Researcher: The target is an archaeal peroxiredoxin: MNDKVLFVFMTGRENMAKLLANIGMAGKIKSVDPNITVEMIFLTPAVEVLNKKQVIFRPIIDTIKDAKKVGVKVVACEVAMKNVGLDKEDIEDGLVDEYAPIGGIYVLNKIKEGYEVLTI

The starting minibinder is: MNEEVLRELEELMSKGELSREEAIERIRRHMNEVDEEIREEAEKMLRRLEEGEEIDEDKIQAFIFVLGYAAFMGGEAVESHKELLREEANQ

The two are predicted to dock like this:
Amino acid sequence: MNDKVLFVFMTGRENMAKLLANIGMAGKIKSVDPNITVEMIFLTPAVEVLNKKQVIFRPIIDTIKDAKKVGVKVVACEVAMKNVGLDKEDIEDGLVDEYAPIGGIYVLNKIKEGYEVLTI
Amino acid sequence: MNEEVLRELEELMSKGELSREEAIERIRRHMNEVDEEIREEAEKMLRRLEEGEEIDEDKIQAFIFVLGYAAFMGGEAVESHKELLREEANQ
Repeated sequence: MNDKVLFVFMTGRENMAKLLANIGMAGKIKSVDPNITVEMIFLTPAVEVLNKKQVIFRPIIDTIKDAKKVGVKVVACEVAMKNVGLDKEDIEDGLVDEYAPIGGIYVLNKIKEGYEVLTI
Repeated sequence: MNEEVLRELEELMSKGELSREEAIERIRRHMNEVDEEIREEAEKMLRRLEEGEEIDEDKIQAFIFVLGYAAFMGGEAVESHKELLREEANQ
């Protein structure tokens, strides 16, 4: 049985240290055991941190890229993006692996697939 | 450990405004808690601020956040964060 973990991010710029630490943990988990499936999905308001045009988010985006290098999958909720006014053009090409139309449905399906869910 | 550092980081990111004097004070405090190579970049940024150089406030905030986070993590930073510090300190 392969363990599966989904990080659900709802914390935004109000606590970027918490975001950064947990993104780093997702990467660390994947590095320690490459057989574990690790995904992270960005919901409202967390999804706004994917905006490459805002310098303040650079540290978070860089940490997400580090996690991707070790195999963590990155998902962004399209509804959440609309809620914060984020367009796909505001996100660096290749940063997001999948755009989920409705984040809640994505999370539900992962629960049904046996993912352990960590809400941040 | 370092609950004060974490609280300061939360305040920085939530307020959005940072005076030049406050930026200098935060950099000085955090630089005492980081490894030498990170401290060297902080010294460069500090010098630019003390000389009155005009630097984008958002870049200063990102710099201080990364510096403070390194202090919170025991003085080290991942390579991507070191690159950020180098870029901002030397521009």

Every structure and outcome here is computed, and none is measured.

The first round swaps binder A62, which rests against target I56. I claim A62E makes a better binder. Do you agree?

Modeller: I disagree; it is predicted to bind worse. No reliable pose emerges, perhaps because a larger, charged side chain fits poorly against isoleucine. The starting design stays as the template.

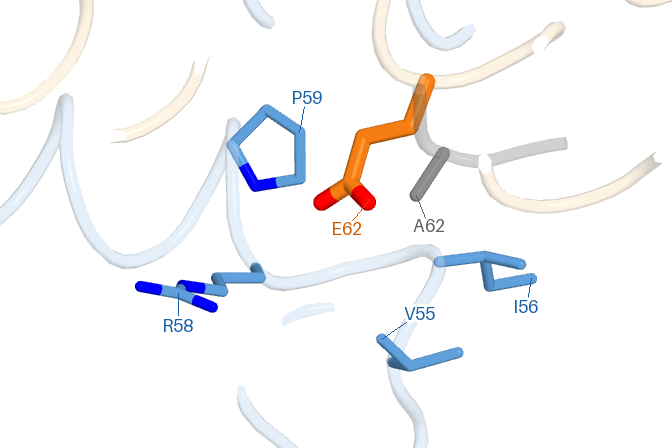
A62E, with the old side chain gray, the new one orange, and target V55, I56, R58 and P59 blue. Only one of the repeated predictions is pictured each time, with dashes for its possible hydrogen bonds; some don't hold up in repeat predictions, and the text doesn't count them.

Researcher: Binder F65 nestles among target M16, A17, L20 and P59. What does F65M do to binding?

Modeller: Nothing notable in the prediction, so the template stands. Methionine keeps those contacts except target A17, while others shift elsewhere. A flexible nonpolar chain apparently serves this greasy patch about as well as a ring.

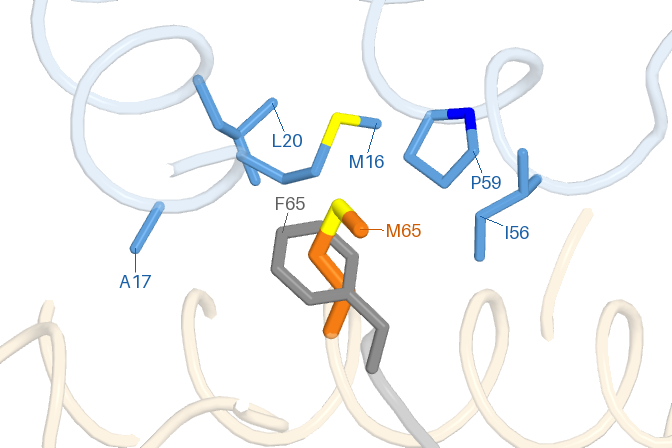
F65M among target M16, A17, L20, I56 and P59.

Researcher: Binder Q61 grazes target I56, Y69 touches target L20, and S80 meets target D62 and hydrogen-bonds to target D66. Binder H81 touches target L20 and hydrogen-bonds to the target's T63 and P59 backbone. Estimate the effect of Q61M, Y69E, S80T and H81R together.

Modeller: They are expected to impair binding, and no dependable pose results. New charges near target L20 or disrupted hydrogen bonds could be responsible, but no swap is isolated.

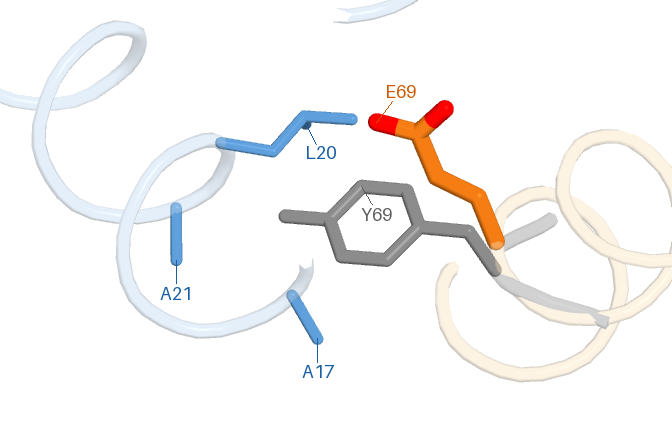
Y69E laid onto the template's pose, near target A17, L20 and A21.

Researcher: Binder E10 hydrogen-bonds to target N15, D58 and K59 brush target V55, and L84 lies against target R58 and P59. After E10V, D58E, K59E and L84H, how well does it bind?

Modeller: Less well, the prediction says, and its placement is uncertain. Removing a hydrogen-bonding group or making a packing residue more polar might contribute.

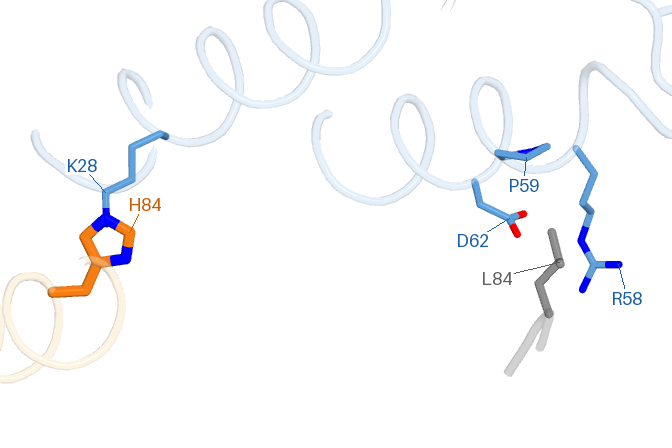
L84H laid onto the template's pose, near target K28, R58, P59 and D62.

Researcher: Binder L6 skims target A17, A42 has no steady partner, and F65 and L84 both meet target P59. How would L6I, A42V, F65W and L84Y change engagement?

Modeller: They weaken predicted engagement and leave the pose unresolved. The larger rings may crowd the interface, though any of the swaps could matter.

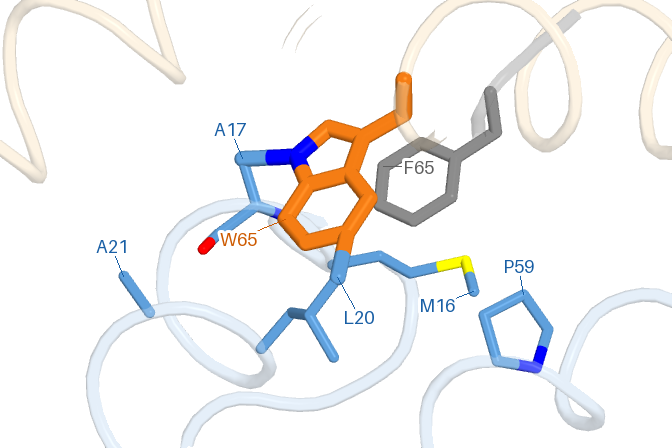
F65W among target M16, A17, L20, A21 and P59.

Researcher: Binder E87, on helix 5, forms a salt bridge with target R58. State how E87F alters the interaction.

Modeller: The modelled interaction is diminished, with no trustworthy pose. Phenylalanine has no negative charge to pair with arginine, which probably explains the cost.

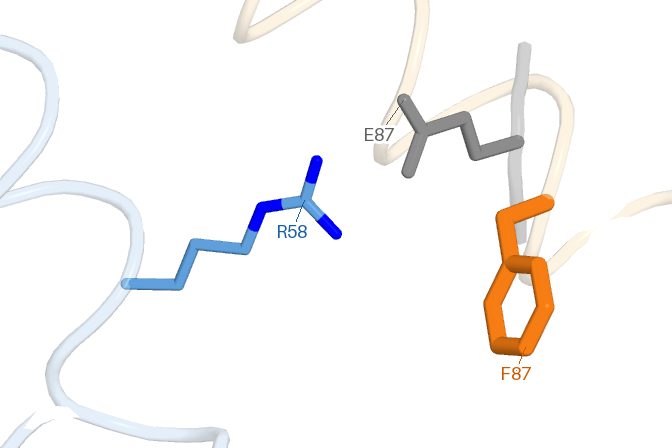
E87F beside target R58.

Researcher: Binder D58 and K59 sit at target V55, Y69 at target L20, and E87 at target R58. I claim D58K, K59E, Y69R and E87D together beat the template. Do you agree?

Modeller: I disagree; computed binding is worse and the contacts are unclear. Arginine may suit the target's leucine poorly, or the shorter aspartate may struggle to reach target R58.

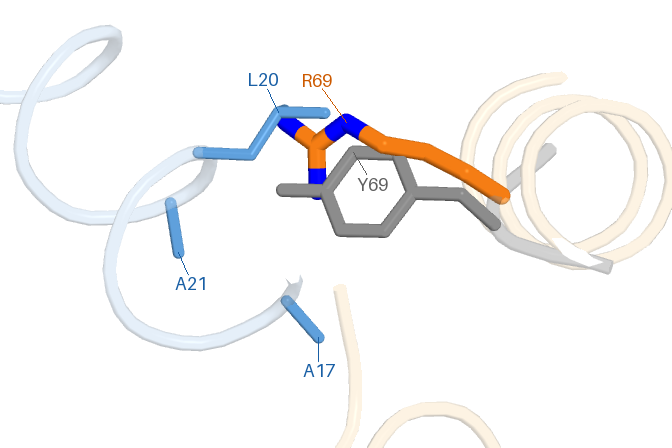
Y69R laid onto the template's pose, near target A17, L20 and A21.

Researcher: Binder I60, on helix 4, makes no steady target contact. What does I60L do?

Modeller: Predicted binding holds steady. Leucine finds no lasting partner either, so the interface probably notices little. The template is still the starting design.

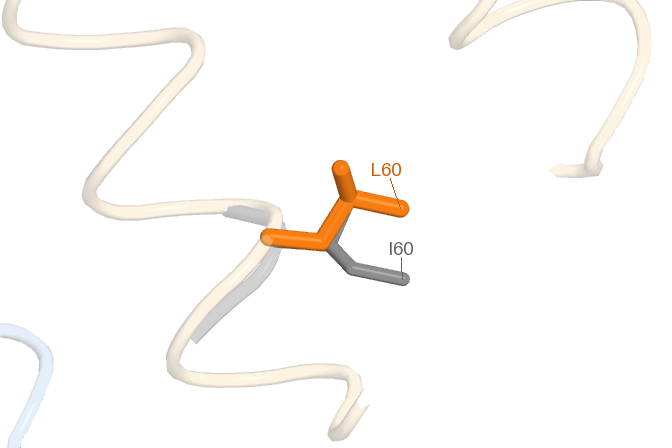
I60L, with no target residue close enough to draw.

Researcher: Binder V78, in a loop, just reaches target D66. Estimate whether V78S improves, impairs or maintains binding.

Modeller: It is expected to improve binding, and it joins the template. Serine still only grazes target D66, while binder D58 gains packing against target V55, and binder A62 against target P59. A small polar residue may suit a loop beside an acid better than valine does.

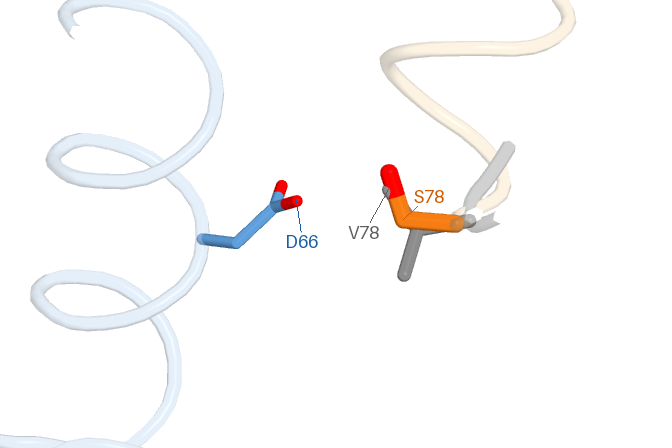
V78S beside target D66.

Researcher: Binder H81 touches target L20 and hydrogen-bonds to the target's T63 and P59 backbone. After H81M, how well does it bind?

Modeller: Far less well in the prediction, with no settled pose. Methionine cannot replace histidine's hydrogen bonds, which suggests that nonpolar packing alone is insufficient here.

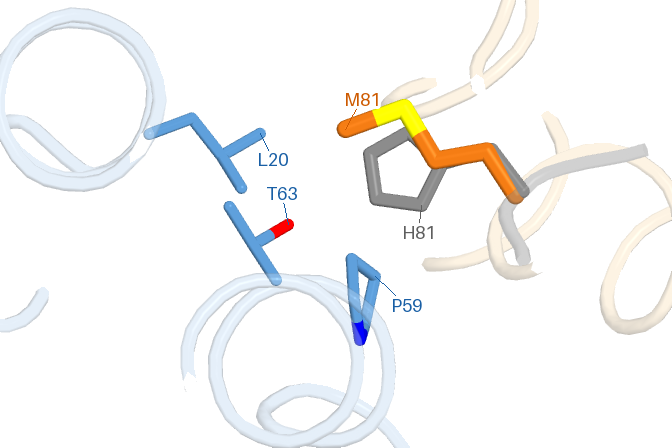
H81M near target L20, P59 and T63.

Researcher: In this template, binder E88 forms a salt bridge with target R58. How would E88L change engagement?

Modeller: It strengthens modelled engagement and is carried forward. Leucine lightly touches target V55, and binder K59 now packs there too, though binder A62 leaves target P59. The bridge may be dispensable because binder E87 already pairs with that arginine.

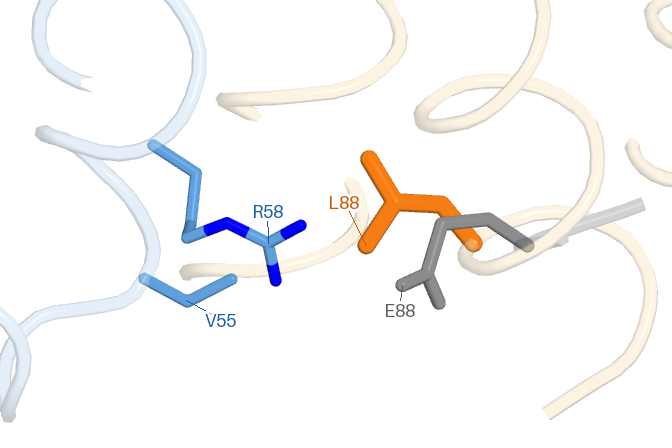
E88L near target V55 and R58.

Researcher: With binder K59 now against target V55, state how K59R alters the interaction.

Modeller: The predicted interaction is essentially unaltered, so lysine stays. Arginine makes the same contact, plausibly because both offer a long hydrocarbon stem.

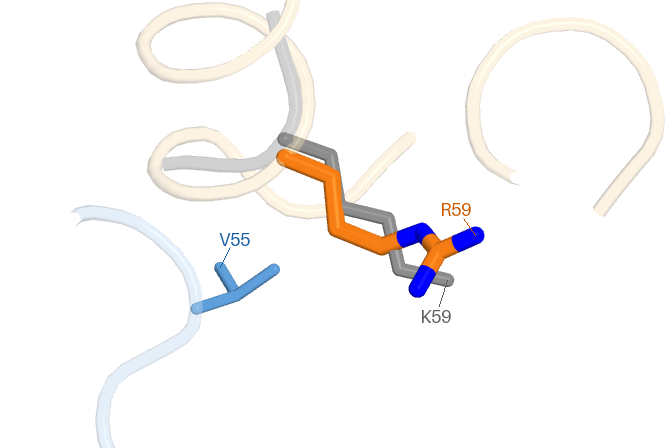
K59R beside target V55.

Researcher: Binder D58 leans on target V55 and I56. I claim D58V binds better than the template. Do you agree?

Modeller: I disagree; it is predicted to bind far worse. Valine keeps target I56, but both it and binder K59 lose target V55. Although valine seems a natural match for nonpolar neighbours, its branching close to the backbone may disturb this part of helix 4.

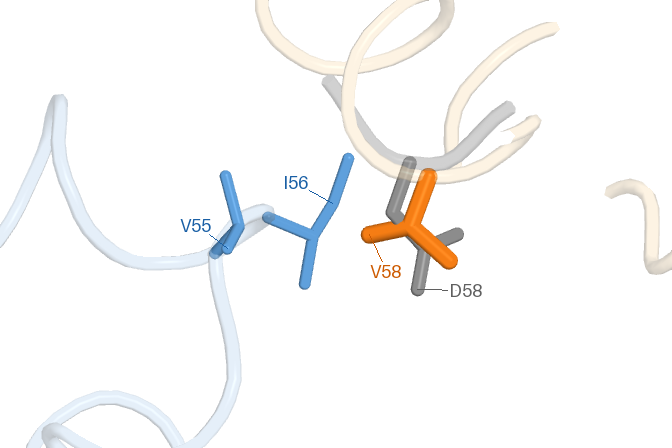
D58V beside target V55 and I56.

Researcher: Binder L6 skims target A17, G52 and M73 lack steady target contacts, and E87 pairs with target R58. What do L6I, G52D, M73Q and E87R do?

Modeller: They greatly weaken predicted binding, and no convincing pose remains. Repulsion between the new arginine and target R58 is plausible, but the other swaps may share the blame.

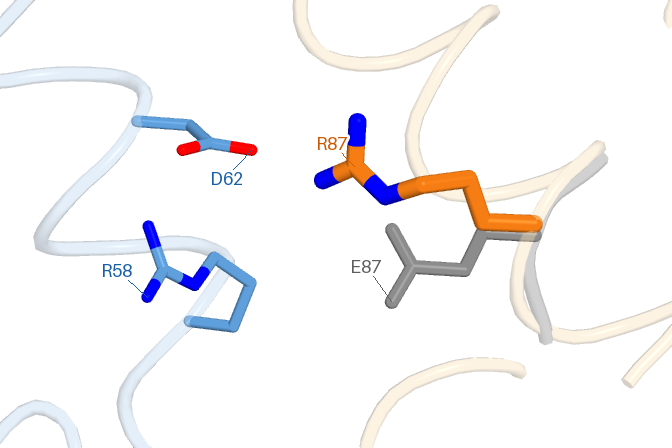
E87R near target R58 and D62.

Researcher: Binder S78 only brushes target D66. Estimate whether S78K improves, impairs or maintains binding.

Modeller: It is expected to impair binding. Yet lysine packs against target D66 and forms a salt bridge with it, and binder M13 and H81 gain contacts, while binder K59 loses target V55. The contacts do not explain this result.

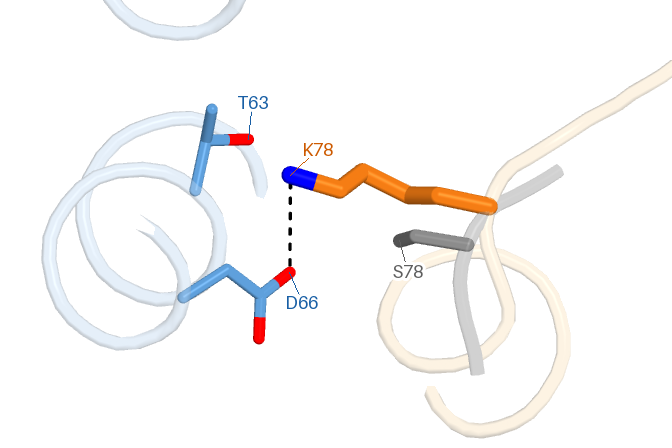
S78K near target T63 and D66.

Researcher: Binder F65 still covers target M16, A17, L20 and P59. After F65Y, how well does it bind?

Modeller: About as well as before, by prediction, so the template is unchanged. Tyrosine trades target A17 and L20 for target I56. Binder helix 1 gains contacts with target A17, K18 and A21, while binder H81 loses target L20. The gains and losses may cancel.

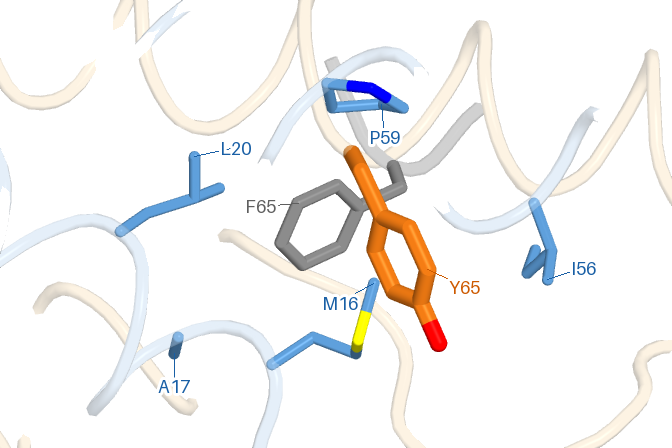
F65Y among target M16, A17, L20, I56 and P59.

Researcher: Binder S14 has no steady partner, Q61 grazes target I56, and F65 and L84 both contact target P59. How would S14E, Q61Y, F65W and L84Y change engagement?

Modeller: They sharply weaken computed engagement, leaving the placement in doubt. F65W and L84Y also appear together in an earlier losing variant, which hints at excess bulk without isolating either.

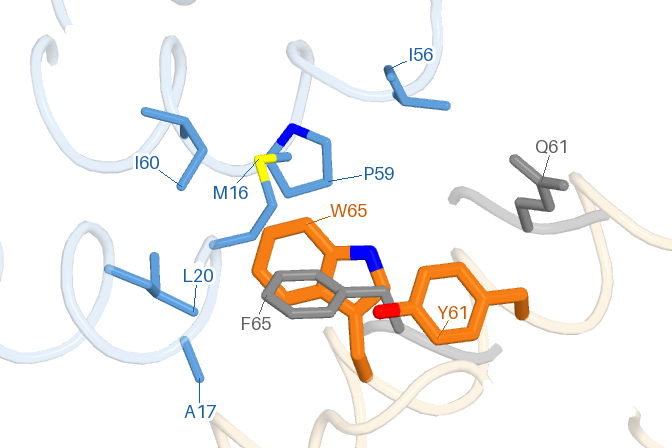
F65W and Q61Y near target M16, A17, L20, I56, P59 and I60.

Researcher: Binder E87 still bridges to target R58. State how E87L alters the interaction.

Modeller: The predicted interaction is greatly diminished, with no reliable pose. As with phenylalanine, losing the charge pair is the likely cause, and the template no longer has E88 to compensate.

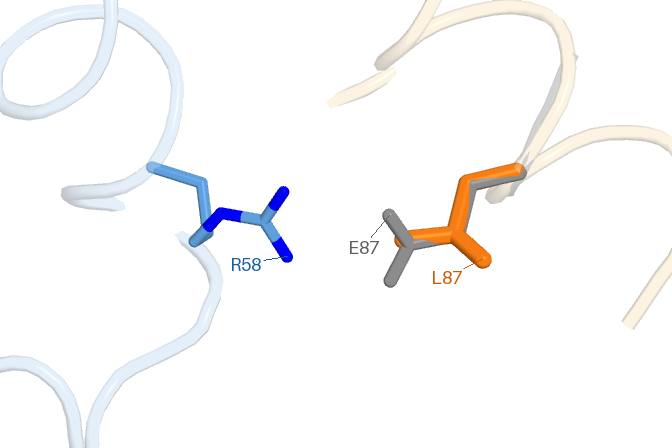
E87L laid onto the template's pose, beside target R58.

Researcher: Binder I60 and F72 lack steady target contacts, Q61 grazes target I56, and F65 covers target M16, A17, L20 and P59. I claim I60L, Q61M, F65L and F72Y together beat the template. Do you agree?

Modeller: I agree; predicted binding is far better, and this becomes the template. Binder M61 packs against target I56, L65 keeps target A17, L20 and P59, and Y72 just reaches target A21. Among other shifts, binder S78 gains a hydrogen bond to target D66, while binder H81 loses its bond to the target backbone. A closer nonpolar fit along helix 4 may be the reason, but no single swap can take the credit.

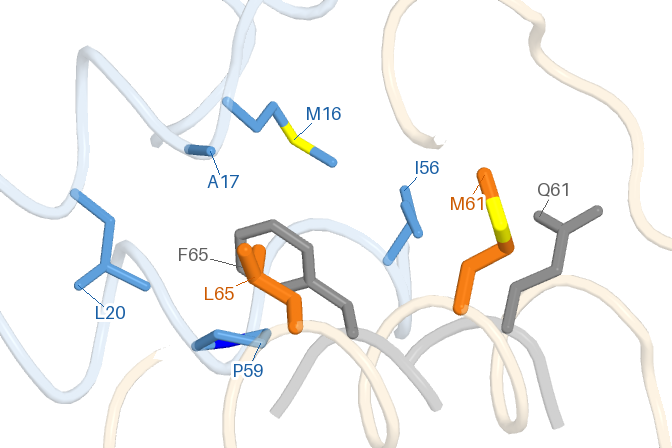
F65L and Q61M among target M16, A17, L20, I56 and P59.

Researcher: Which design is best overall?

Modeller: The one carrying I60L, Q61M, F65L, F72Y, V78S and E88L. It is predicted to bind far better than the start, and its interface is modelled with confidence.

Its sequence is: MNEEVLRELEELMSKGELSREEAIERIRRHMNEVDEEIREEAEKMLRRLEEGEEIDEDKLMAFILVLGYAAYMGGEASESHKELLRELANQ

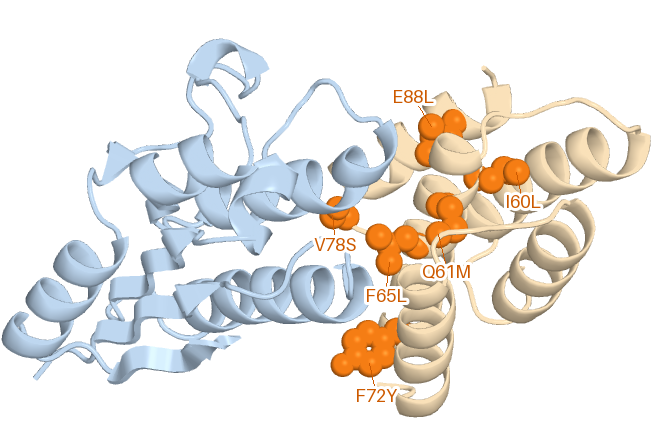
The final complex, with the target pale blue, the binder pale orange, and side chains that differ from the start as orange spheres.

Researcher: What does this target want from a binder?

Modeller: The predictions favor a largely nonpolar face over target A17, L20, A21, I56 and P59, supplied by binder L6, M61, A62, L65, V66, Y69 and L84. Binder position 65 accepts phenylalanine, methionine or tyrosine, and holds leucine in the best design.

Around that face they favor specific polar partners: binder E87 for target R58, binder H81 for target T63, and serines at binder positions 78 and 80 for target D66. In the binder they also prefer aspartate to valine at 58, and leucine to glutamate at 88.

They disfavor glutamate at binder position 62, lysine at 78, methionine at 81 and loss of the acid at 87. Tryptophan at 65 with tyrosine at 84 is suspect, though seen only alongside other swaps. An extra salt bridge does not guarantee better predicted binding; the one to preserve joins binder E87 to target R58.